# Side-chain swaps in a nanobody against 4a-hydroxytetrahydrobiopterin dehydratase

A loop proline, its ring offering a compact nonpolar surface, marks this site on 4a-hydroxytetrahydrobiopterin dehydratase from a Flavobacteriaceae bacterium. A strand and the C-terminal helix lie alongside it. The binder is a 121-residue nanobody. All structures are models, and every statement about binding is a computed prediction rather than a measurement.

Target sequence: MSDLNQLEIKELTKTLNPVWGIKGEILKCEFKFQDYLTTMKFVNAVAKLANKKNHHPTMIVGFDKVQVQLTTHDKGNKITQKDFELAKAIDKTALIM

Starting nanobody: QVQLVESGGGLVQAGDSLRLSCAASGLTSSIKVMGWFRQAPGREREFVASIFWSNGSTYGTDSVKGRFAISRDNAKNTMYLQMNSLKPEDTAVYYCAASPYNNLYLGADYWGQGTQVTVSS

Predicted starting complex, target first:
Amino acid sequence: MSDLNQLEIKELTKTLNPVWGIKGEILKCEFKFQDYLTTMKFVNAVAKLANKKNHHPTMIVGFDKVQVQLTTHDKGNKITQKDFELAKAIDKTALIM
Amino acid sequence: QVQLVESGGGLVQAGDSLRLSCAASGLTSSIKVMGWFRQAPGREREFVASIFWSNGSTYGTDSVKGRFAISRDNAKNTMYLQMNSLKPEDTAVYYCAASPYNNLYLGADYWGQGTQVTVSS
Repeated sequence: MSDLNQLEIKELTKTLNPVWGIKGEILKCEFKFQDYLTTMKFVNAVAKLANKKNHHPTMIVGFDKVQVQLTTHDKGNKITQKDFELAKAIDKTALIM
Repeated sequence: QVQLVESGGGLVQAGDSLRLSCAASGLTSSIKVMGWFRQAPGREREFVASIFWSNGSTYGTDSVKGRFAISRDNAKNTMYLQMNSLKPEDTAVYYCAASPYNNLYLGADYWGQGTQVTVSS
């Protein structure tokens, strides 16, 4: 795993759901849902995905939304390829059953 | 508040191509993602492909990867599914779907009535 430069980060972000954005060294997104039970099903789906990849997001769970925040702590809290790989997997989950 | 109308289905031979269209009307400014689902007789409806309306980002399920291409025409509020190298197992009713949320997780808010695609061997 190597550090990503700013151009690489910009280009990789374009491959994600447009609601993903970068604030400092955090790649973050907010997913919206119709109700709390659907929101929690999504949270659990992301949790399972994160465990499989051994890369875990911070999630802020509201009534009908989830803010997902990604950074790589053991690399000095920088955005890395692992963050983009998890973000892409999360996008696929949000577009598939 | 959003109406979706599919067209372009039909009977074709294995190996043929078809292009499906889905025209959206009504409160279309609320749509954030659109997609295609399909349902074969006796099976559950399954996701095929989707497109984010704002930037055109797409995703397709593994079974159609490399064969189907989803696209859009924002000016016409129309989504397309180009289906190439069709196989008998692609036989299904194809449904257009749309959501005002930024995902199709557990389905969609708006659905078309479907268009039949039949692929004979």

Numbering is sequential along each chain, not by an antibody scheme. Each mutant is made from and compared with the parent, the best design so far. Residues belong to the binder unless marked as the target's.

## S54T/L106F

S54 in CDR2 grazes target P18, while L106 in CDR3 brushes target T38, K41 and M97. The predicted effect is neutral, and the parent stays. F106 packs against target K41 and F42 and gains a backbone hydrogen bond, but T54 makes no lasting contact. Added contacts need not improve a design.

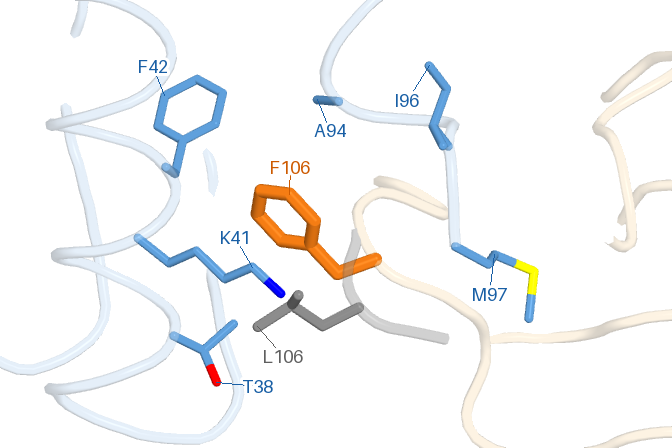
L106F near target K41, F42 and A94, with the old side chain gray, the new one orange and the target's residues blue. Dashes in these pictures mark polar contacts in a single prediction; only those that persist from model to model count as bonds in the text.

## L106V/G107A

Both CDR3 residues lightly touch target M97, and L106 also reaches target T38 and K41. The mutant underperforms in silico and cannot be placed confidently. Such faint contacts explain little, though replacing glycine may restrict the loop.

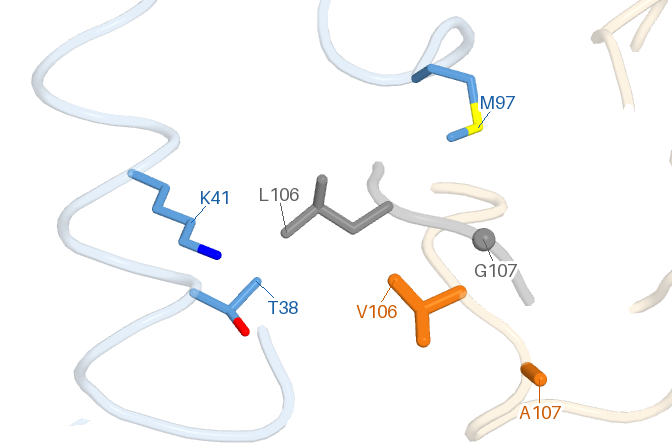
L106V/G107A overlaid on the parent's pose, near target T38, K41 and M97.

## F52W/Y59D

In CDR2, F52 rests on target N17 and P18, and Y59 on target K92 and I96. These swaps are expected to reduce affinity sharply. No reliable pose emerges. Tryptophan may crowd the loop, and aspartate cannot replace a ring's packing.

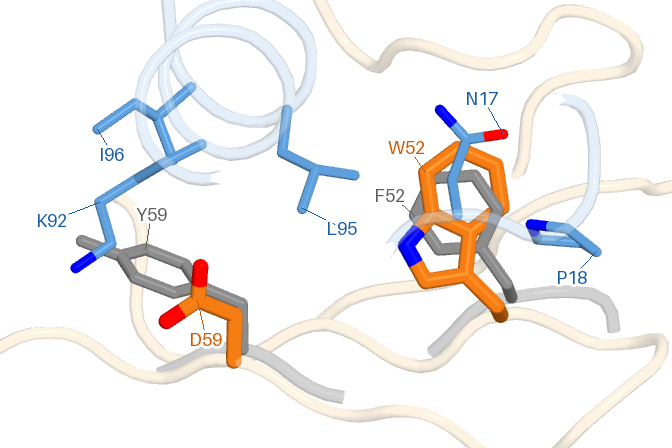
F52W/Y59D near target N17, P18, K92 and I96.

## V33Y/N103D

V33 in CDR1 skims target L95. N103 in CDR3 hydrogen-bonds to the backbone of target K32 and packs on target F33 and A94. The predicted effect is strongly negative, with no dependable pose. Aspartate lacks asparagine's side-chain hydrogen-bond donor, although the bulky tyrosine could also be responsible.

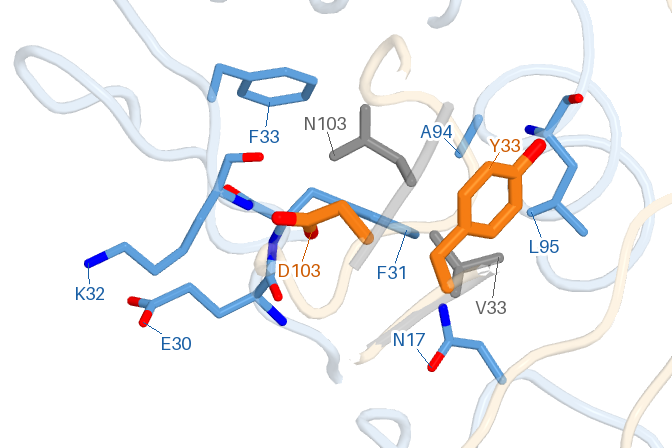
V33Y/N103D overlaid on the parent's pose, near target K32, F33, A94 and L95.

## F52W/Y59T

F52 again starts against the target's proline loop and Y59 against its C-terminal helix. The mutant is less likely to bind, by the model, and its placement is uncertain. The loss is smaller than with F52W/Y59D, suggesting that position 59 tolerates threonine better than a negative charge.

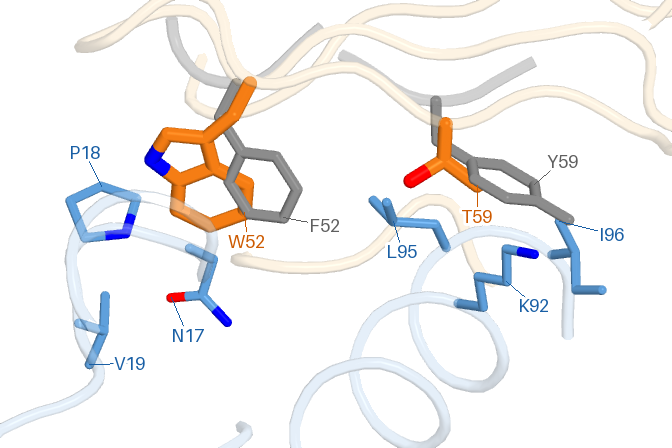
F52W/Y59T near target P18, V19, K92 and I96.

## K32F/L104F

K32 in CDR1 has no steady partner, while L104 in CDR3 packs on target L95 and bonds backbone to backbone with target A94. The mutant outperforms by a wide margin in silico and becomes the parent. F104 keeps both interactions, and F32 makes no steady contact. Elsewhere, Y59 reaches target P18, Y105 reaches target T38, and L106 gains a backbone bond to target I96. The benefit may be indirect, through loop shape.

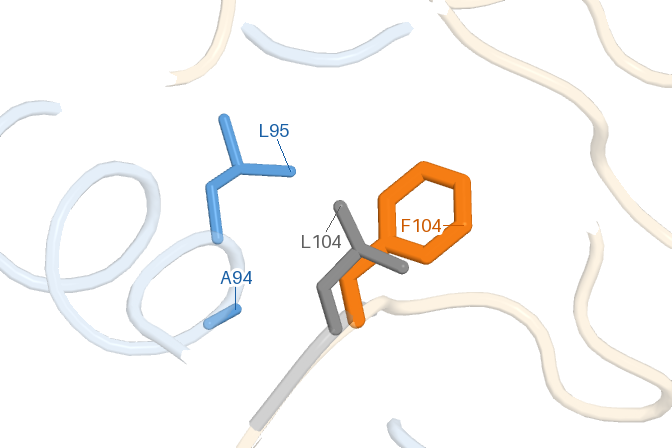
L104F beside target A94 and L95.

## T58F/Y105W

T58 in CDR2 grazes target P18. Y105 in CDR3 nestles among target F33, T38, K41, F42, T93 and A94, hydrogen-bonding to the backbone of the target's K41 and A94. A large drop in affinity is expected. W105 keeps most of the packing but trades the K41 bond for one to target T38. F58 finds no partner, and Y59 leaves target L16, N17 and P18, so the added bulk may displace CDR2.

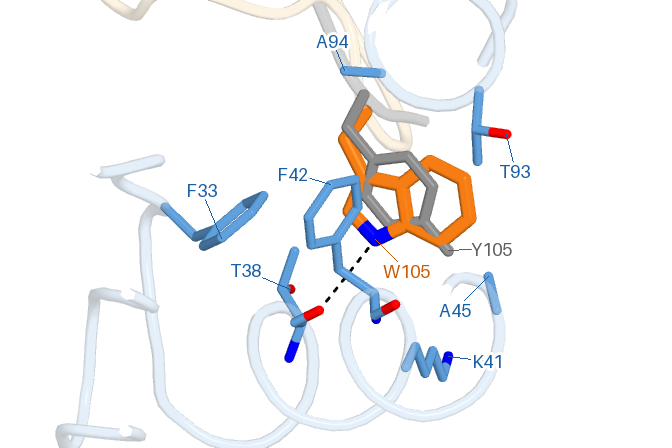
Y105W among target F33, T38, K41, F42 and A45.

## Y101Q/F104L

Y101 in CDR3 lies across target K32, F33 and Q34, and F104 covers target L95. Predicted affinity is essentially unchanged, so the parent stays. Q101 keeps only target K32, while L104 preserves its predecessor's contacts. The pose shifts, bringing F32 onto target P18 and V19, which may offset the lost packing.

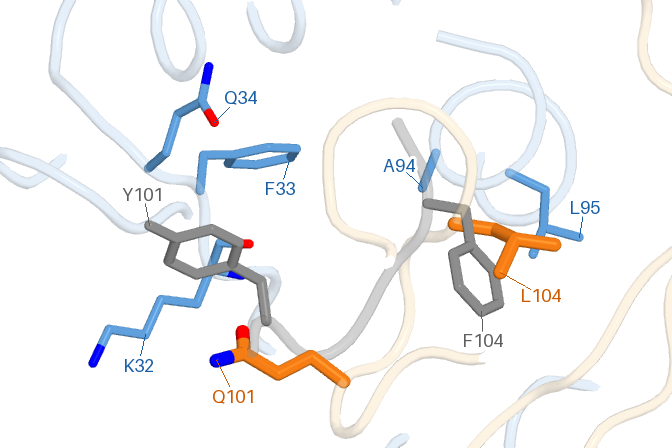
Y101Q/F104L near target K32, F33, Q34 and L95.

## Y101Q/Y105G

Y101 spans target K32 to Q34, and Y105 makes broad contacts around target F33 and F42. By the model, this mutant is much less likely to bind. It has no trustworthy pose, perhaps because CDR3 loses two rings at once.

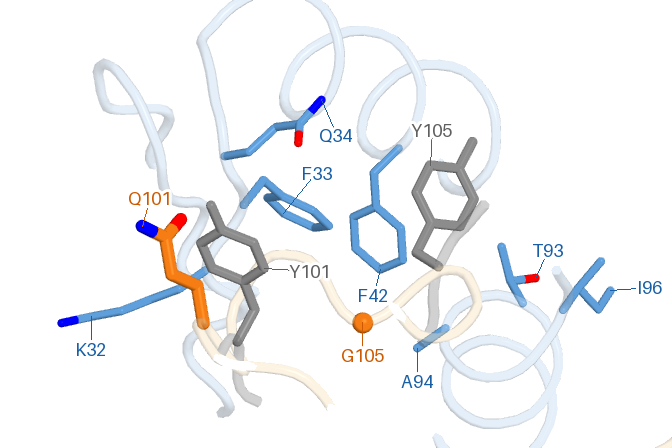
Y101Q/Y105G overlaid on the parent's pose, near target K32, F33, Q34 and F42.

## Y105G/L106S

Y105 packs around target F33 and F42, and the backbone of L106 bonds to target I96. The predicted effect is positive, and this mutant becomes the parent. The pose shifts: G105 forms a backbone hydrogen bond with target Q34, and S106 lightly touches target K32 to Q34. F32 settles on target P18 and V19, and F47 on target I96. Smaller residues may let CDR3 reseat. Since Y105G also appears in the preceding mutant, its effect evidently depends on its neighbors.

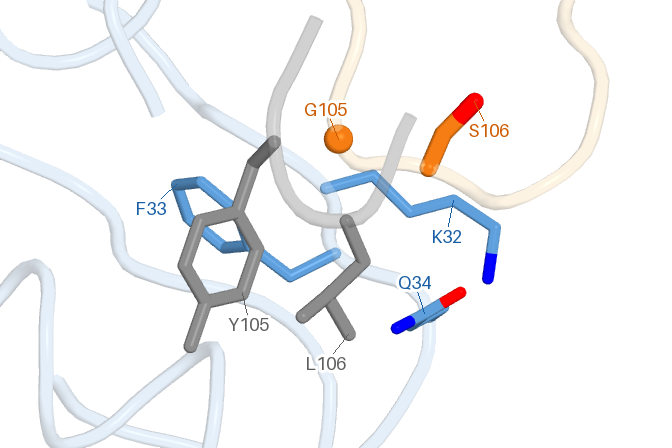
Y105G/L106S near target K32, F33 and Q34, with the old binder overlaid on the new pose.

## F52P/Y59L

F52 now bridges target N17, P18 and L95. Y59 lies along target K88, D91, K92 and L95, hydrogen-bonding to that aspartate. The mutant underperforms badly in silico, without a credible pose. Both rings are gone, and proline may also distort CDR2.

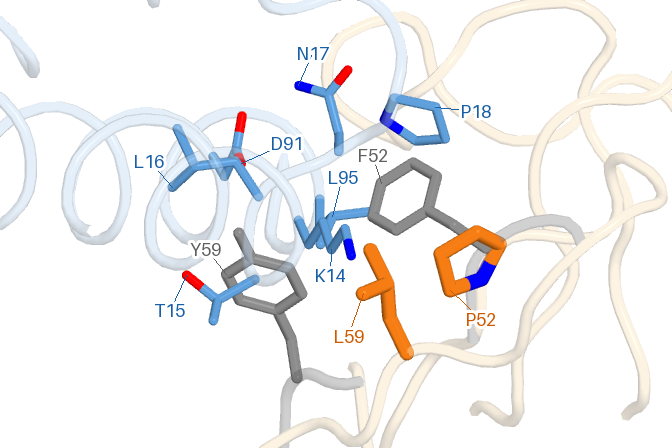
F52P/Y59L overlaid on the parent's pose, near target N17, P18, D91 and L95.

## S54A/Y59R

S54 only brushes target P18, whereas Y59 packs along the target helix and bonds to its D91. Affinity is expected to fall steeply, and the model cannot settle on a pose. Arginine could pair with target D91, but the flanking target K88 and K92 may repel it.

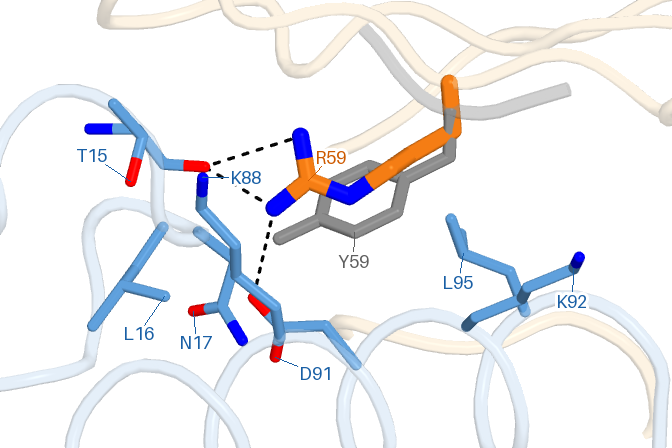
Y59R near target K88, D91, K92 and L95.

## Y59L/Y101S

Y59 holds the target helix, while Y101 now touches only target K32. The predicted effect is strongly negative. L59 still packs on target D91, K92 and L95 but loses the hydrogen bond and target K88, and S101 has no steady partner. Nonpolar packing alone seems insufficient at 59, though the swaps are not separated.

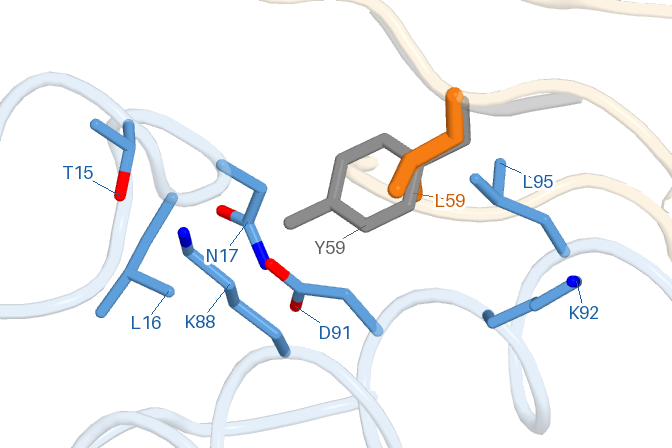
Y59L near target K88, D91, K92 and L95.

## S57T/Y101Q

S57 in CDR2 touches target T15 and hydrogen-bonds to the backbone of target L16, while Y101 leans on target K32. The pair is expected to enhance affinity and is carried forward. T57 bonds to the backbone of target K14 and L16 and packs on target T15 and L16. Q101 scarcely touches target K32, and N103 gains target F33. Threonine plausibly helps by keeping the hydroxyl while adding a methyl group.

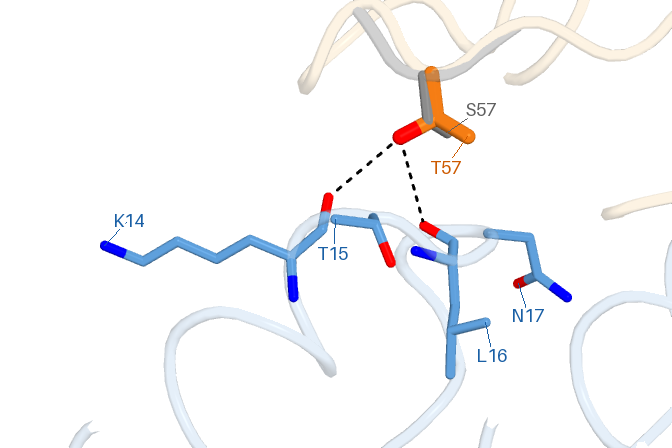
S57T beside target K14, T15 and L16.

## T57I/N103W

T57 bonds to the backbone of target K14 and L16, and N103 to that of target K32. The mutant is far less likely to bind, by the model. I57 retains only packing on target T15. W103 spreads over target N17, F31, D91, A94 and L95 but loses the hydrogen bond, and N55 loses its bond to target K14. Extra nonpolar surface apparently cannot replace these polar anchors.

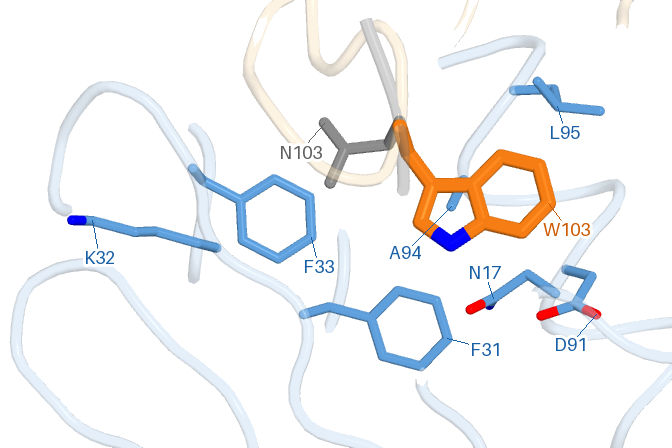
N103W among target N17, F31, K32, A94 and L95.

## G105R/G107F

The backbone of G105 bonds to target Q34, which G107 grazes. In silico, the mutant underperforms markedly. R105 packs on target K32 without the Q34 bond, and F107 meets target L95. F104 gains contacts with the target strand, while S50, N55 and N102 each lose one. Replacing both glycines probably reshapes CDR3.

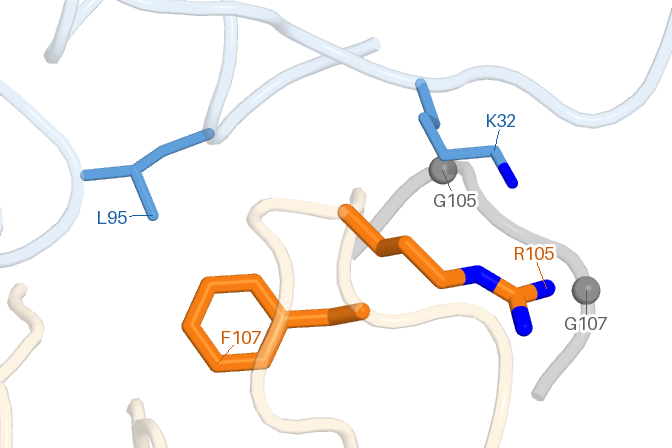
G105R/G107F near target K32 and L95, with the old binder overlaid on the new pose.

## F32Y/F104L

F32 covers target P18 and V19, and F104 sits on target L95. A large loss of affinity is predicted. Both replacements keep that packing, and Y32 adds a bond to the backbone of target V19. However, N102 leaves target N17 and G105 loses its bond to target Q34. F104L was tolerated earlier in another background, so neither swap can be singled out.

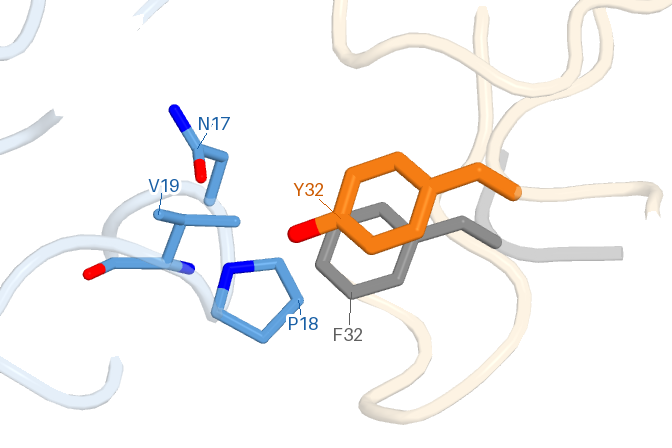
F32Y beside target N17, P18 and V19.

## N102K/G105M

N102 in CDR3 fits among target N17, V19 and F31 and bonds to the backbone of target E30, while G105 bonds to target Q34. The predicted effect is heavily negative, leaving no reliable pose. Two long side chains may not fit where the loop runs close to the target's backbone.

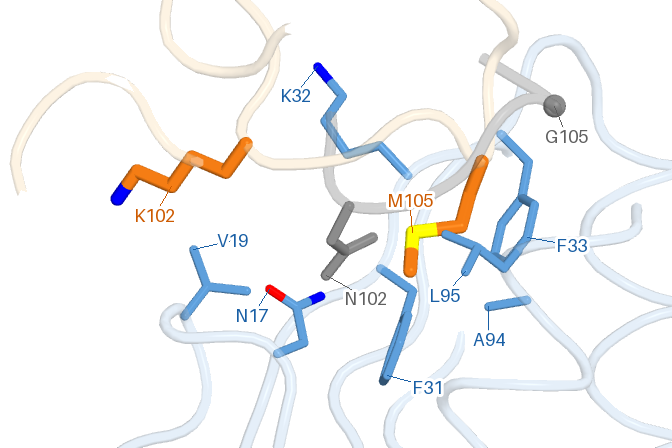
N102K/G105M near target N17, V19, F31 and K32.

## N103F/S106A

N103 bonds to the backbone of target K32 and packs on target F33 and A94, whereas S106 only skims target K32 to Q34. The swaps are expected to reduce affinity greatly, and placement is uncertain. Phenylalanine cannot make the side-chain hydrogen bond, a loss consistent with the aspartate and tryptophan mutants at 103.

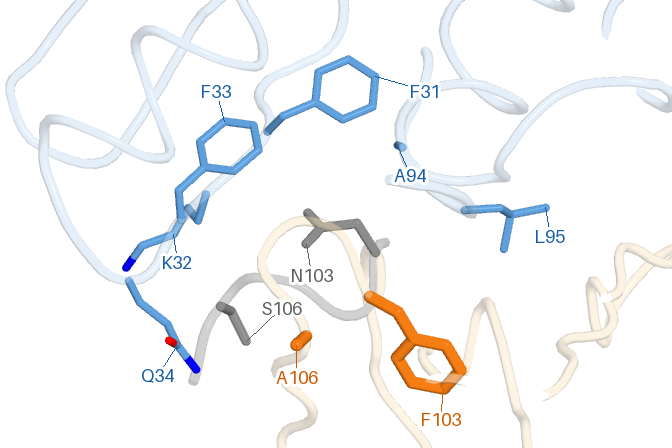
N103F/S106A near target K32, F33, Q34 and A94.

## What the predictions favor

The best design carries K32F/S57T/Y101Q/L104F/Y105G/L106S. It has a confidently modelled interface and far outperforms the starting nanobody in silico.

Final nanobody: QVQLVESGGGLVQAGDSLRLSCAASGLTSSIFVMGWFRQAPGREREFVASIFWSNGTTYGTDSVKGRFAISRDNAKNTMYLQMNSLKPEDTAVYYCAASPQNNFGSGADYWGQGTQVTVSS

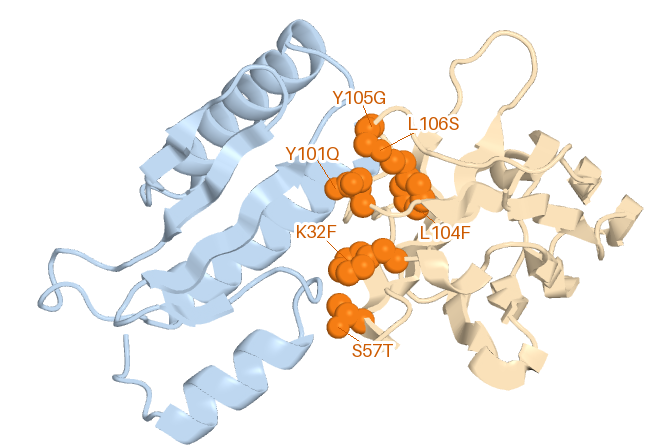
The final complex, with the target pale blue, the binder pale orange and side chains that differ from the start as orange spheres.

The predictions favor aromatic cover for two nonpolar patches: F32 and F52 on target P18, and F47, F52 and F104 around target L95. Position 59 suits tyrosine, which both packs along the helix and bonds to target D91. Framework D62 adds a salt bridge to target K92.

Exposed target backbone calls for small polar partners: N55 and T57 at target K14 and L16, and N102 and N103 at target E30 and K32. In the final pose, glycine suits 105, with serine beside it, and 101 needs no ring.

Because swaps come in pairs, individual roles remain inferences. The predictions nonetheless argue against replacing F52 or Y59, adding bulk at 105 and 107, and trading the hydrogen-bonding side chains at 57, 102 and 103 for nonpolar or charged ones.